# Editing a minibinder against a bacterial polyketide cyclase family protein

An arginine reaches out from a strand of the target, its positive charge set among aromatic side chains. The target is a bacterial protein of the polyketide cyclase / dehydrase and lipid transport family, possibly a single domain of it, and its designed partner was a 78-residue minibinder. Nobody measured binding here: every structure and outcome is a computer prediction.

Target sequence: MNVVQPTRVSRTYNQRLAGPPDAVFPLLCPVREADWIEGWAPLLVISNSGVAEPDCVFVTSAKPTDAVWYITRHEPQSGFVEMIRITPGITACRLTIQVSAVADGSVAAVTYCHTSLGPEGDAFVASFTDEYYCKMMQDWESRINHYLLCGSMLRSSGE

Starting binder: MKRHLFRVYEKGEGPFAILFAAIDSEEEVELSKEEVINLLKEKGVEFENEEGVEVEEIAKGELPEETFDNLEPVVELD

Structure prediction before any mutation:
Amino acid sequence: MNVVQPTRVSRTYNQRLAGPPDAVFPLLCPVREADWIEGWAPLLVISNSGVAEPDCVFVTSAKPTDAVWYITRHEPQSGFVEMIRITPGITACRLTIQVSAVADGSVAAVTYCHTSLGPEGDAFVASFTDEYYCKMMQDWESRINHYLLCGSMLRSSGE
Amino acid sequence: MKRHLFRVYEKGEGPFAILFAAIDSEEEVELSKEEVINLLKEKGVEFENEEGVEVEEIAKGELPEETFDNLEPVVELD
């Protein structure tokens, strides 16, 4: 049994979204994300309702092994969702998203907390810089805002 | 031994589905994106759409020395 100090990074980005929480929150779902994230195609989604819900499990493609996601909290009235992603041998991740109303739309506070499970996870955590995270979150923000405003998926220049 | 470390991912696998591929060689080499992809395929890495694959080199100084050095190589070149 090895007990060690964590190799971990946690970062929060506050996205400004072009819709009220009741338009935004349903889009934060492994099924609905296929409508606005180009190339998003989970291998499996296990859900009673057919969308995000408490205890929903979904699987996304990753290398060398697929990632398994578990939705631990899903609270539409408060605009909160929490999920865990495990990439075996690499990282364990907790994702939280809190959506709050503002005068002209929403703010989504998106927090990823990654804990390393081995050398590949150590490289991931070390490379998960504020600049890298901000760049990824700005791309996400552009895609969901395009969908909220235009009703269609934002596509890369290879249209 | 020379090490080149690459961050490799496919568009659409999610923002954090990233393979860190260390390629070790006896001599200094320059590796194109296509060469990195081909070497990884020879080692059994599967890509759904090669045109959507991104390959980004990570310089040694961008990570802690121990973290960079402790990765197992995916490919060893002579």
């Amino acid at each position: 049994m090895n007990v060690v100090q964590p190799t971990r990074v946690s970062r929060t980005y506050n996205q400004r979204l072009a819709g009220p929480p009741d338009a935004v929150f349903p889009l934060l779902c492994p099924v609905r994300e296929a409508d606005w994230i180009e190339g998003w195609a989970p291998l499996l989604v296990i859900s009673n309702s057919g969308v995000a819900e408490p205890d929903c499990v979904f699987v996304t493609s990753a290398k060398p092994t697929d990632a398994v996601w578990y939705i631990t909290r899903h609270e539409p009235q408060s605009g909160f969702v929490e999920m865990i992603r495990i990439t075996p041998g690499i990282t364990a991740c907790r994702l939280t998203i809190q959506v709050s109303a503002v005068a002209d739309g929403s703010v989504a506070a998106v927090t990823y907390c990654h804990t390393s499970l081995g050398p590949e996870g150590d490289a991931f955590v070390a490379s998960f810089t504020d600049e890298y995270y901000c760049k990824m979150m700005q791309d996400w923000e552009s895609r969901i805002n395009h969908y909220l405003l235009c009703g269609s998926m934002l596509r890369s220049s290879g249209e | 031994m020379k090490r080149h470390l690459f961050r490799v991912y496919e568009k659409g696998e999610g923002p954090f589905a990233i393979l860190f591929a260390a390629i070790d060689s006896e001599e200094e080499v320059e590796l194109s994106k296509e060469e990195v992809i081909n070497l990884l395929k020879e080692k059994g890495v599967e890509f759904e759409n090669e045109e959507g694959v991104e390959v980004e080199e990570i310089a040694k100084g961008e990570l802690p020395e121990e973290t960079f050095d402790n990765l197992e190589p995916v490919v060893e070149l002579d």

At the start, the binder's Phe16 lay against that arginine, Arg85, and its Glu10 paired with the target's Lys63. The binder's Phe20, Leu63, Thr67 and Leu71 lined a target helix spanning Pro119 to Ser127. Each mutant was made from the best design so far, called the baseline, and compared with it.

## Phenylalanine in place of Gly12, tyrosine in place of Glu13

With phenylalanine in place of Gly12 and tyrosine in place of Glu13, predicted binding was far weaker than the baseline's. Both loop residues had only grazed the target, Gly12 at Glu38 and Trp40, and Glu13 along Ser61 to Lys63. The mutant could not be placed reliably, and neither edit can be blamed alone.

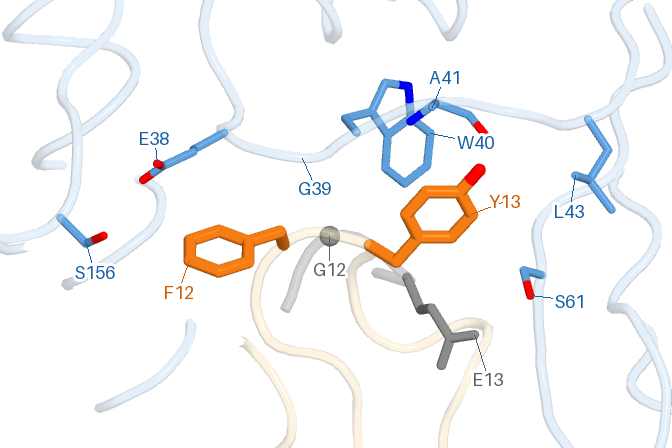
Phenylalanine in place of Gly12 and tyrosine in place of Glu13, overlaid on the earlier pose, with old side chains gray, new ones orange and target residues, including Glu38, Trp40 and Ser61, blue. Dashes in these pictures mark polar contacts in a single prediction; the text follows the consensus of the predictions, so the two can differ.

## Valine in place of Leu63

With valine in place of Leu63, computed affinity fell steeply. From its loop, the leucine had rested on the target's Ala126 and Ser127. The mutant had no dependable binding position, perhaps because the shorter valine could not reach that helix.

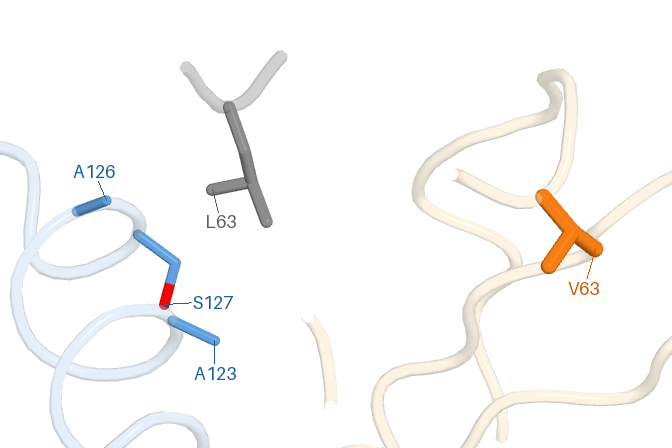
Valine in place of Leu63, overlaid on the earlier pose beside the target's Ala123, Ala126 and Ser127.

## Tyrosine in place of Gly12

The prediction for tyrosine in place of Gly12 was that binding went sharply down. The glycine had brushed the target's Glu38 and Trp40, and no trustworthy complex emerged without it. Glycine allows backbone turns that other residues resist, which this loop may have needed.

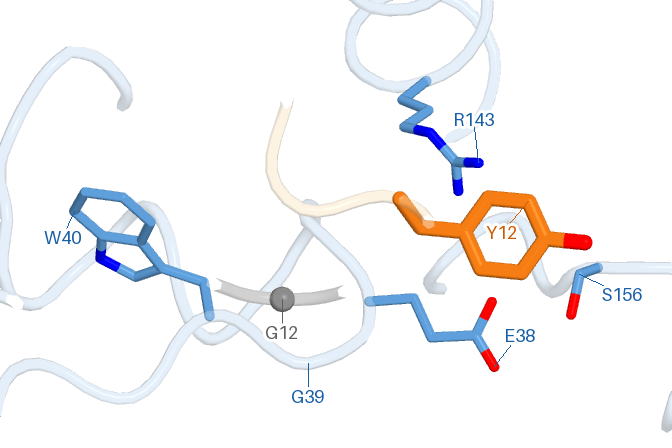
Tyrosine in place of Gly12, overlaid on the earlier pose near the target's Glu38, Trp40 and Ser156.

## Leucine in place of Arg7, tryptophan in place of Phe16

Leucine in place of Arg7, together with tryptophan in place of Phe16, brought a decrease in predicted binding. On the binder's first strand, position 7 lost its contact with the target's Tyr132. The tryptophan kept the target's Arg85 and Tyr112 and added Trp69, while the binder's Leu63 left the target's Ser127. Either edit could have been responsible.

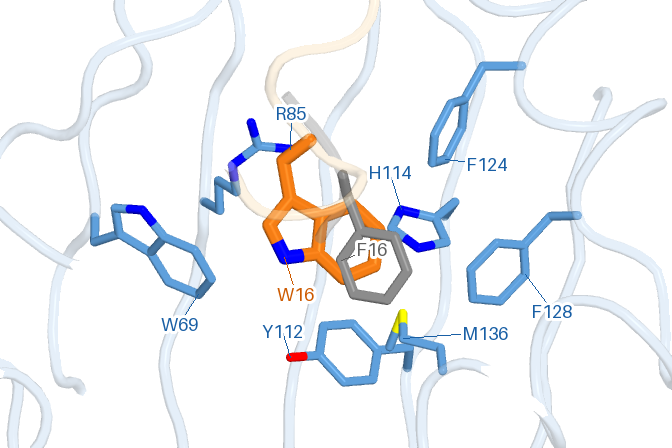
Tryptophan in place of Phe16, among the target's Trp69, Arg85, Tyr112 and Phe124.

## Tyrosine in place of Phe20

Putting tyrosine in place of Phe20 compromised the modelled affinity. The phenylalanine, on the second strand, had nestled against the target's Ala123, Phe124 and Ser127. The mutant's placement was uncertain, but a hydroxyl may be costly to bury on this largely nonpolar patch.

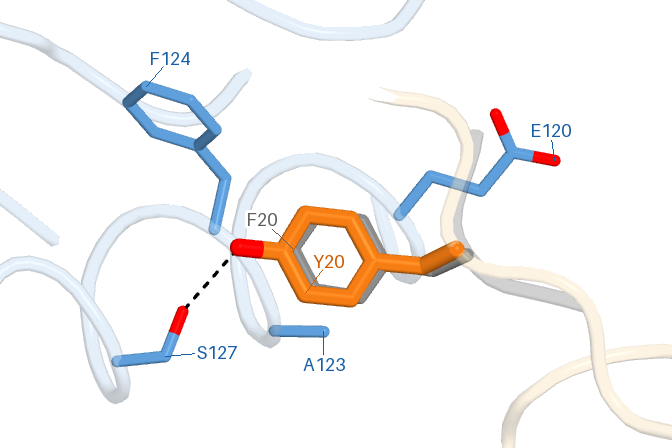
Tyrosine in place of Phe20, with the target's Ala123, Phe124 and Ser127.

## Alanine in place of Leu63

The mutant with alanine in place of Leu63 was predicted to perform far worse than the baseline. It found no convincing fit. Like valine, alanine probably lacked the length to cover the target's Ala126 and Ser127.

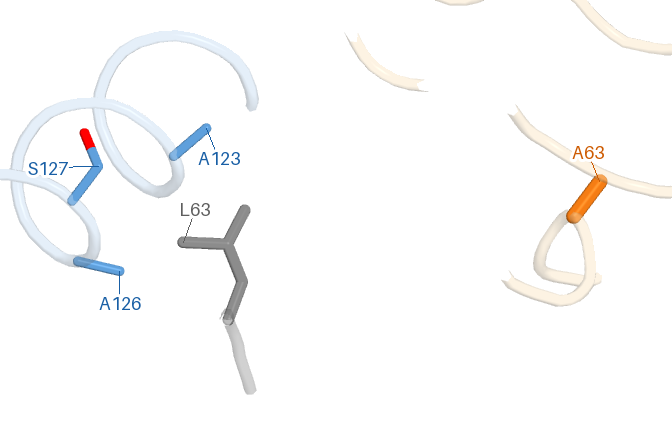
Alanine in place of Leu63, overlaid on the earlier pose by the target's Ala126 and Ser127.

## Aspartate in place of Gly14, valine in place of Thr67

With aspartate in place of Gly14 and valine in place of Thr67, predicted binding was far stronger than the baseline's. The loop glycine had had no lasting partner. Asp14 formed a salt bridge with the target's Arg85, hydrogen bonds with its Thr60 and Trp69, and a backbone-to-backbone hydrogen bond with its Ser61. Val67, on the binder's second helix, touched the target's Asp122 and Ala123 just as threonine had.

The contacts suggest that a carboxylate suited this cluster of positive charge and hydrogen-bond donors, though neither edit was tested alone. Both entered the baseline.

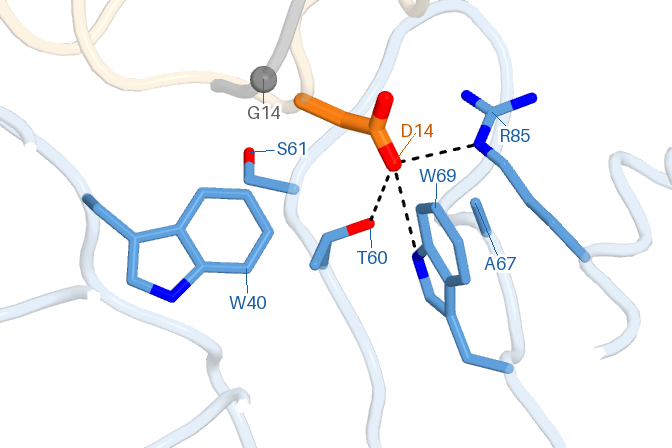
Aspartate in place of Gly14, with the target's Thr60, Ser61, Trp69 and Arg85.

## Aspartate in place of Glu13

With aspartate in place of Glu13, computed affinity climbed. The shorter acid kept the hydrogen bond to the target's Ser61 and the salt bridge to its Lys63, though it no longer lay against Ala62 and Lys63. Nearby, the binder's Pro15 met the target's Trp40. Aspartate may have made the same polar links with less flexibility to give up. The edit was carried forward.

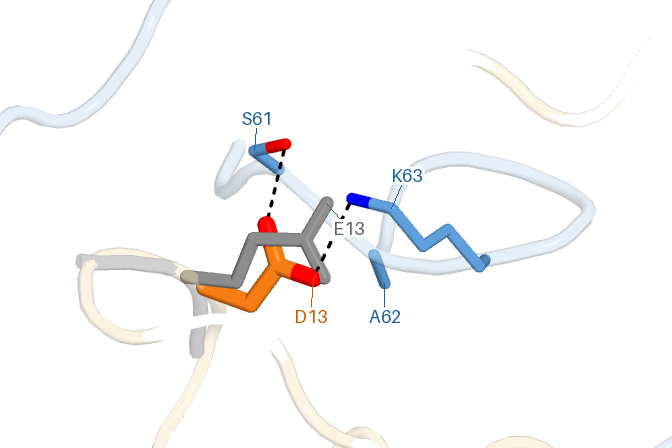
Aspartate in place of Glu13, beside the target's Ser61, Ala62 and Lys63.

## Tyrosine in place of Gly12, beside the aspartates

For tyrosine in place of Gly12 on this baseline, the prediction was that binding went down. Glycine had skimmed the target's Gly39, whereas tyrosine leaned on its Glu38 and hydrogen-bonded to its Ser156. However, the binder's Asp13 lost hold of the target's Ser61 and Lys63, again suggesting that a ring here disturbs the loop.

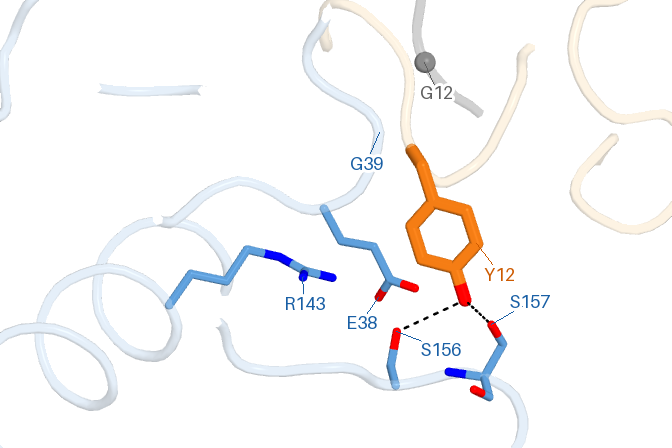
Tyrosine in place of Gly12, near the target's Glu38, Gly39 and Ser156.

## Tyrosine in place of Asp13

Tyrosine in place of Asp13 brought a large decrease in predicted binding. The ring still touched the target's Ser61, but the hydrogen bond there and the salt bridge to Lys63 disappeared. The binder's Asp14 also lost its bonds to the target's Ser61 and Trp69. New contacts from the binder's Pro15 and Phe16 apparently could not compensate.

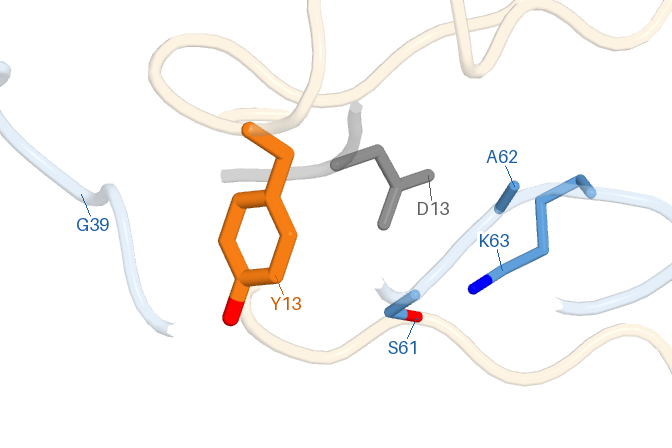
Tyrosine in place of Asp13, with the target's Ser61, Ala62 and Lys63.

## Arginine in place of Phe20

Introducing arginine in place of Phe20 severely compromised the modelled affinity. No reliable arrangement of the complex emerged. As with tyrosine, a polar group probably suited the target's Ala123 and Phe124 less well than a plain ring.

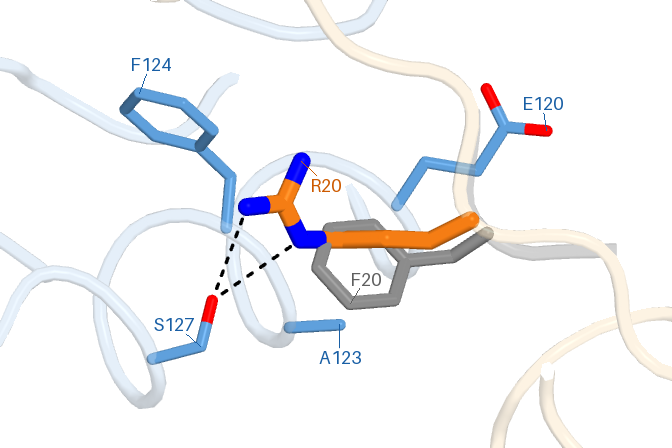
Arginine in place of Phe20, by the target's Glu120, Ala123, Phe124 and Ser127.

## Lysine in place of Arg7

The mutant with lysine in place of Arg7 was predicted to perform about on par with the baseline. Lysine only glanced off the target's Tyr132, where arginine had rested, and the binder's Ile18 left the target's Phe124. Those contacts seemed to matter little. The baseline kept Arg7.

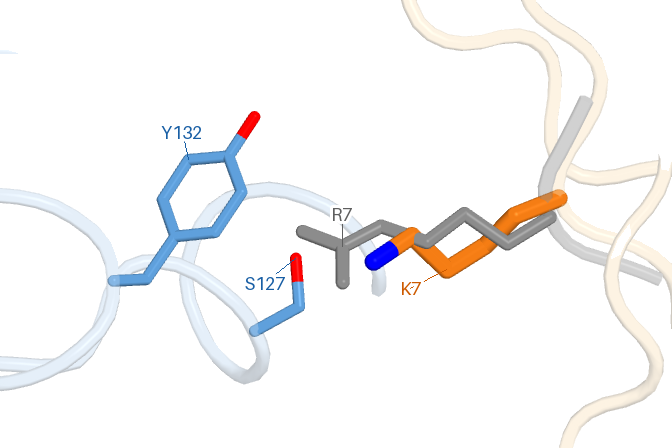
Lysine in place of Arg7, with the target's Ser127 and Tyr132.

## Glutamine in place of Leu63

With glutamine in place of Leu63, predicted binding was far weaker than the baseline's. Position 63 let go of the target's Ala126, and the binder's Val67 came off the target's Ala123, although some contacts formed elsewhere. Glutamine has the length that valine and alanine lack, so nonpolar character probably mattered too.

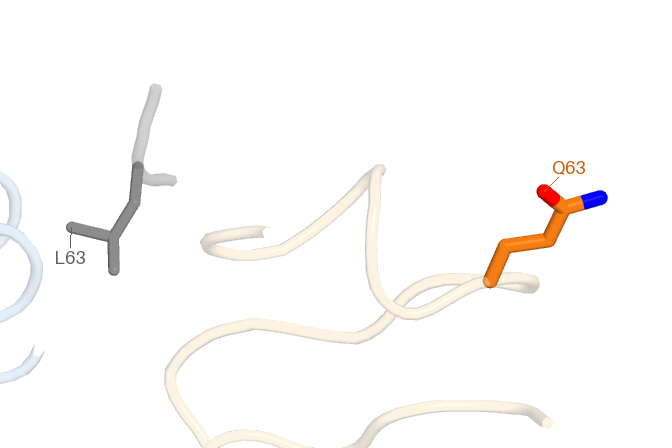
Glutamine in place of Leu63, with the old binder overlaid on the new pose.

## Glycine in place of Ala17

With glycine in place of Ala17, computed affinity rose. The loop alanine had sat against the target's Ala62, while glycine only brushed Ala62, Lys63 and Arg85. The binder's Asp13 now reached the target's Ala62 and its Phe16 settled on Arg85, although some packing against the target's Trp40 and Tyr132 was lost. Removing the methyl may have let the loop seat better. The edit joined the baseline.

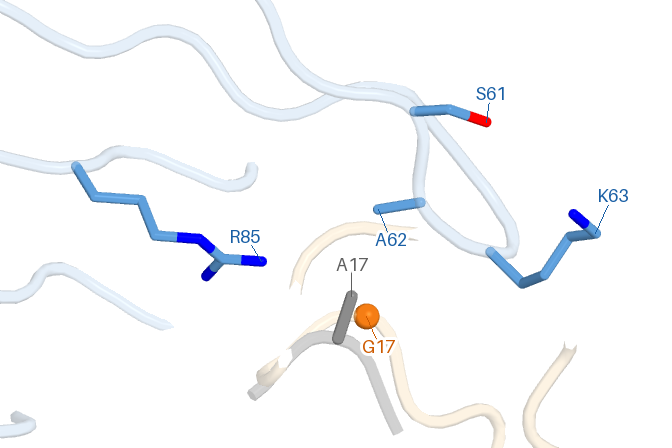
Glycine in place of Ala17, near the target's Ala62, Lys63 and Arg85.

## Aspartate in place of Phe16, glutamine in place of Phe47

For aspartate in place of Phe16 with glutamine in place of Phe47, predicted binding was down. Phe16 had touched the target's Arg85, Tyr112, His114, Phe124, Phe128 and Met136, of which aspartate kept only Arg85 and Phe124. In another binder loop, Gln47 scarcely reached the target's Lys63, where phenylalanine had packed. Losing either ring could explain the drop.

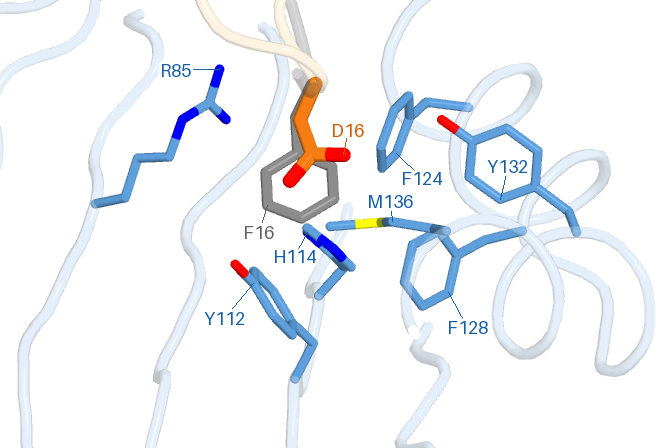
Aspartate in place of Phe16, among the target's Arg85, Tyr112, Phe124 and Phe128.

## Glutamate in place of Asp13, lysine in place of Phe16

Glutamate in place of Asp13, combined with lysine in place of Phe16, gave a large decrease in computed affinity. The binder shifted. Glu13 had no stable partner, Lys16 exchanged the aromatic pocket for a backbone hydrogen bond with the target's Lys63, and Asp14 lost the target's Thr60 and Ser61. A positive charge may have been unwelcome beside the target's Arg85, but glutamate had already been the less favored acid at position 13.

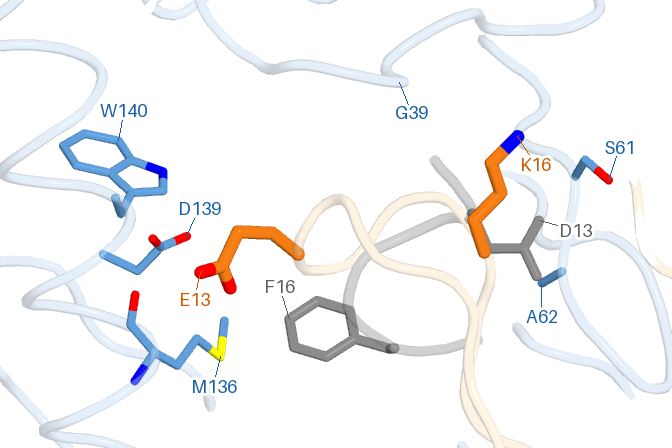
Glutamate in place of Asp13 and lysine in place of Phe16, with the old binder overlaid on the new pose near the target's Ser61, Ala62 and Met136.

## Serine in place of Lys11, valine in place of Phe20

Introducing serine in place of Lys11 and valine in place of Phe20 left the predicted affinity badly compromised. Position 11, in the binder's loop, hardly met the target before or after. Val20 kept the target's Ala123 but lost Phe124 and Ser127. The binder's Phe16 also slipped from the target's Arg85, His114 and Phe124, while its Arg7 gained contacts. The smaller side chain at position 20 is the likelier cause, though it was not tested alone.

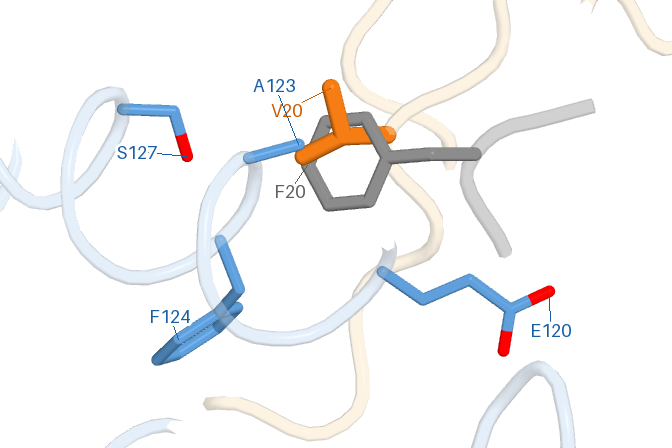
Valine in place of Phe20, with the target's Ala123, Phe124 and Ser127.

## The resulting design

The best design carried aspartate in place of both Glu13 and Gly14, glycine in place of Ala17 and valine in place of Thr67. It was predicted to bind far better than the start, with a confidently modelled interface.

Final binder: MKRHLFRVYEKGDDPFGILFAAIDSEEEVELSKEEVINLLKEKGVEFENEEGVEVEEIAKGELPEEVFDNLEPVVELD

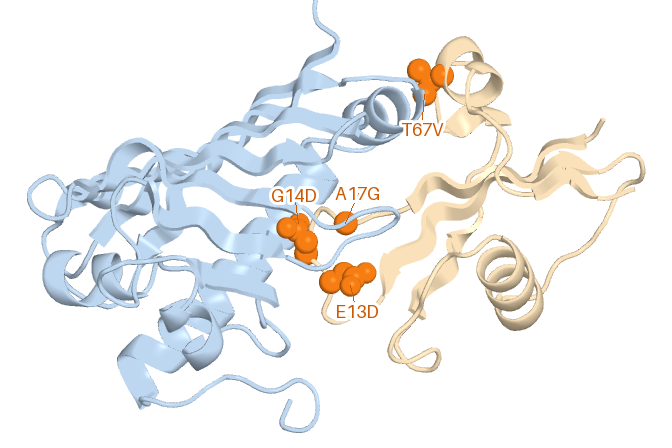
The whole final complex, with the target pale blue, the binder pale orange and side chains that differ from the start as orange spheres.

## What this target wants

The predictions favor a binder loop with short acids: Asp13 for the target's Ser61 and Lys63, and Asp14 for its Thr60, Trp69 and Arg85, although Asp14 was only introduced alongside Val67. They favor glycine at binder positions 12 and 17. Phenylalanine at 16 appears to suit the target's aromatic pocket, though every replacement came with a second edit.

Along the target's helix, they favor nonpolar side chains of matching size: phenylalanine at binder position 20 and leucine at 63, with Val67 and Leu71 completing the contact. Position 7 accepted arginine or lysine. The predictions argue against aromatic rings at 12 or 13, a charge at 16, and smaller or more polar side chains at 20 or 63.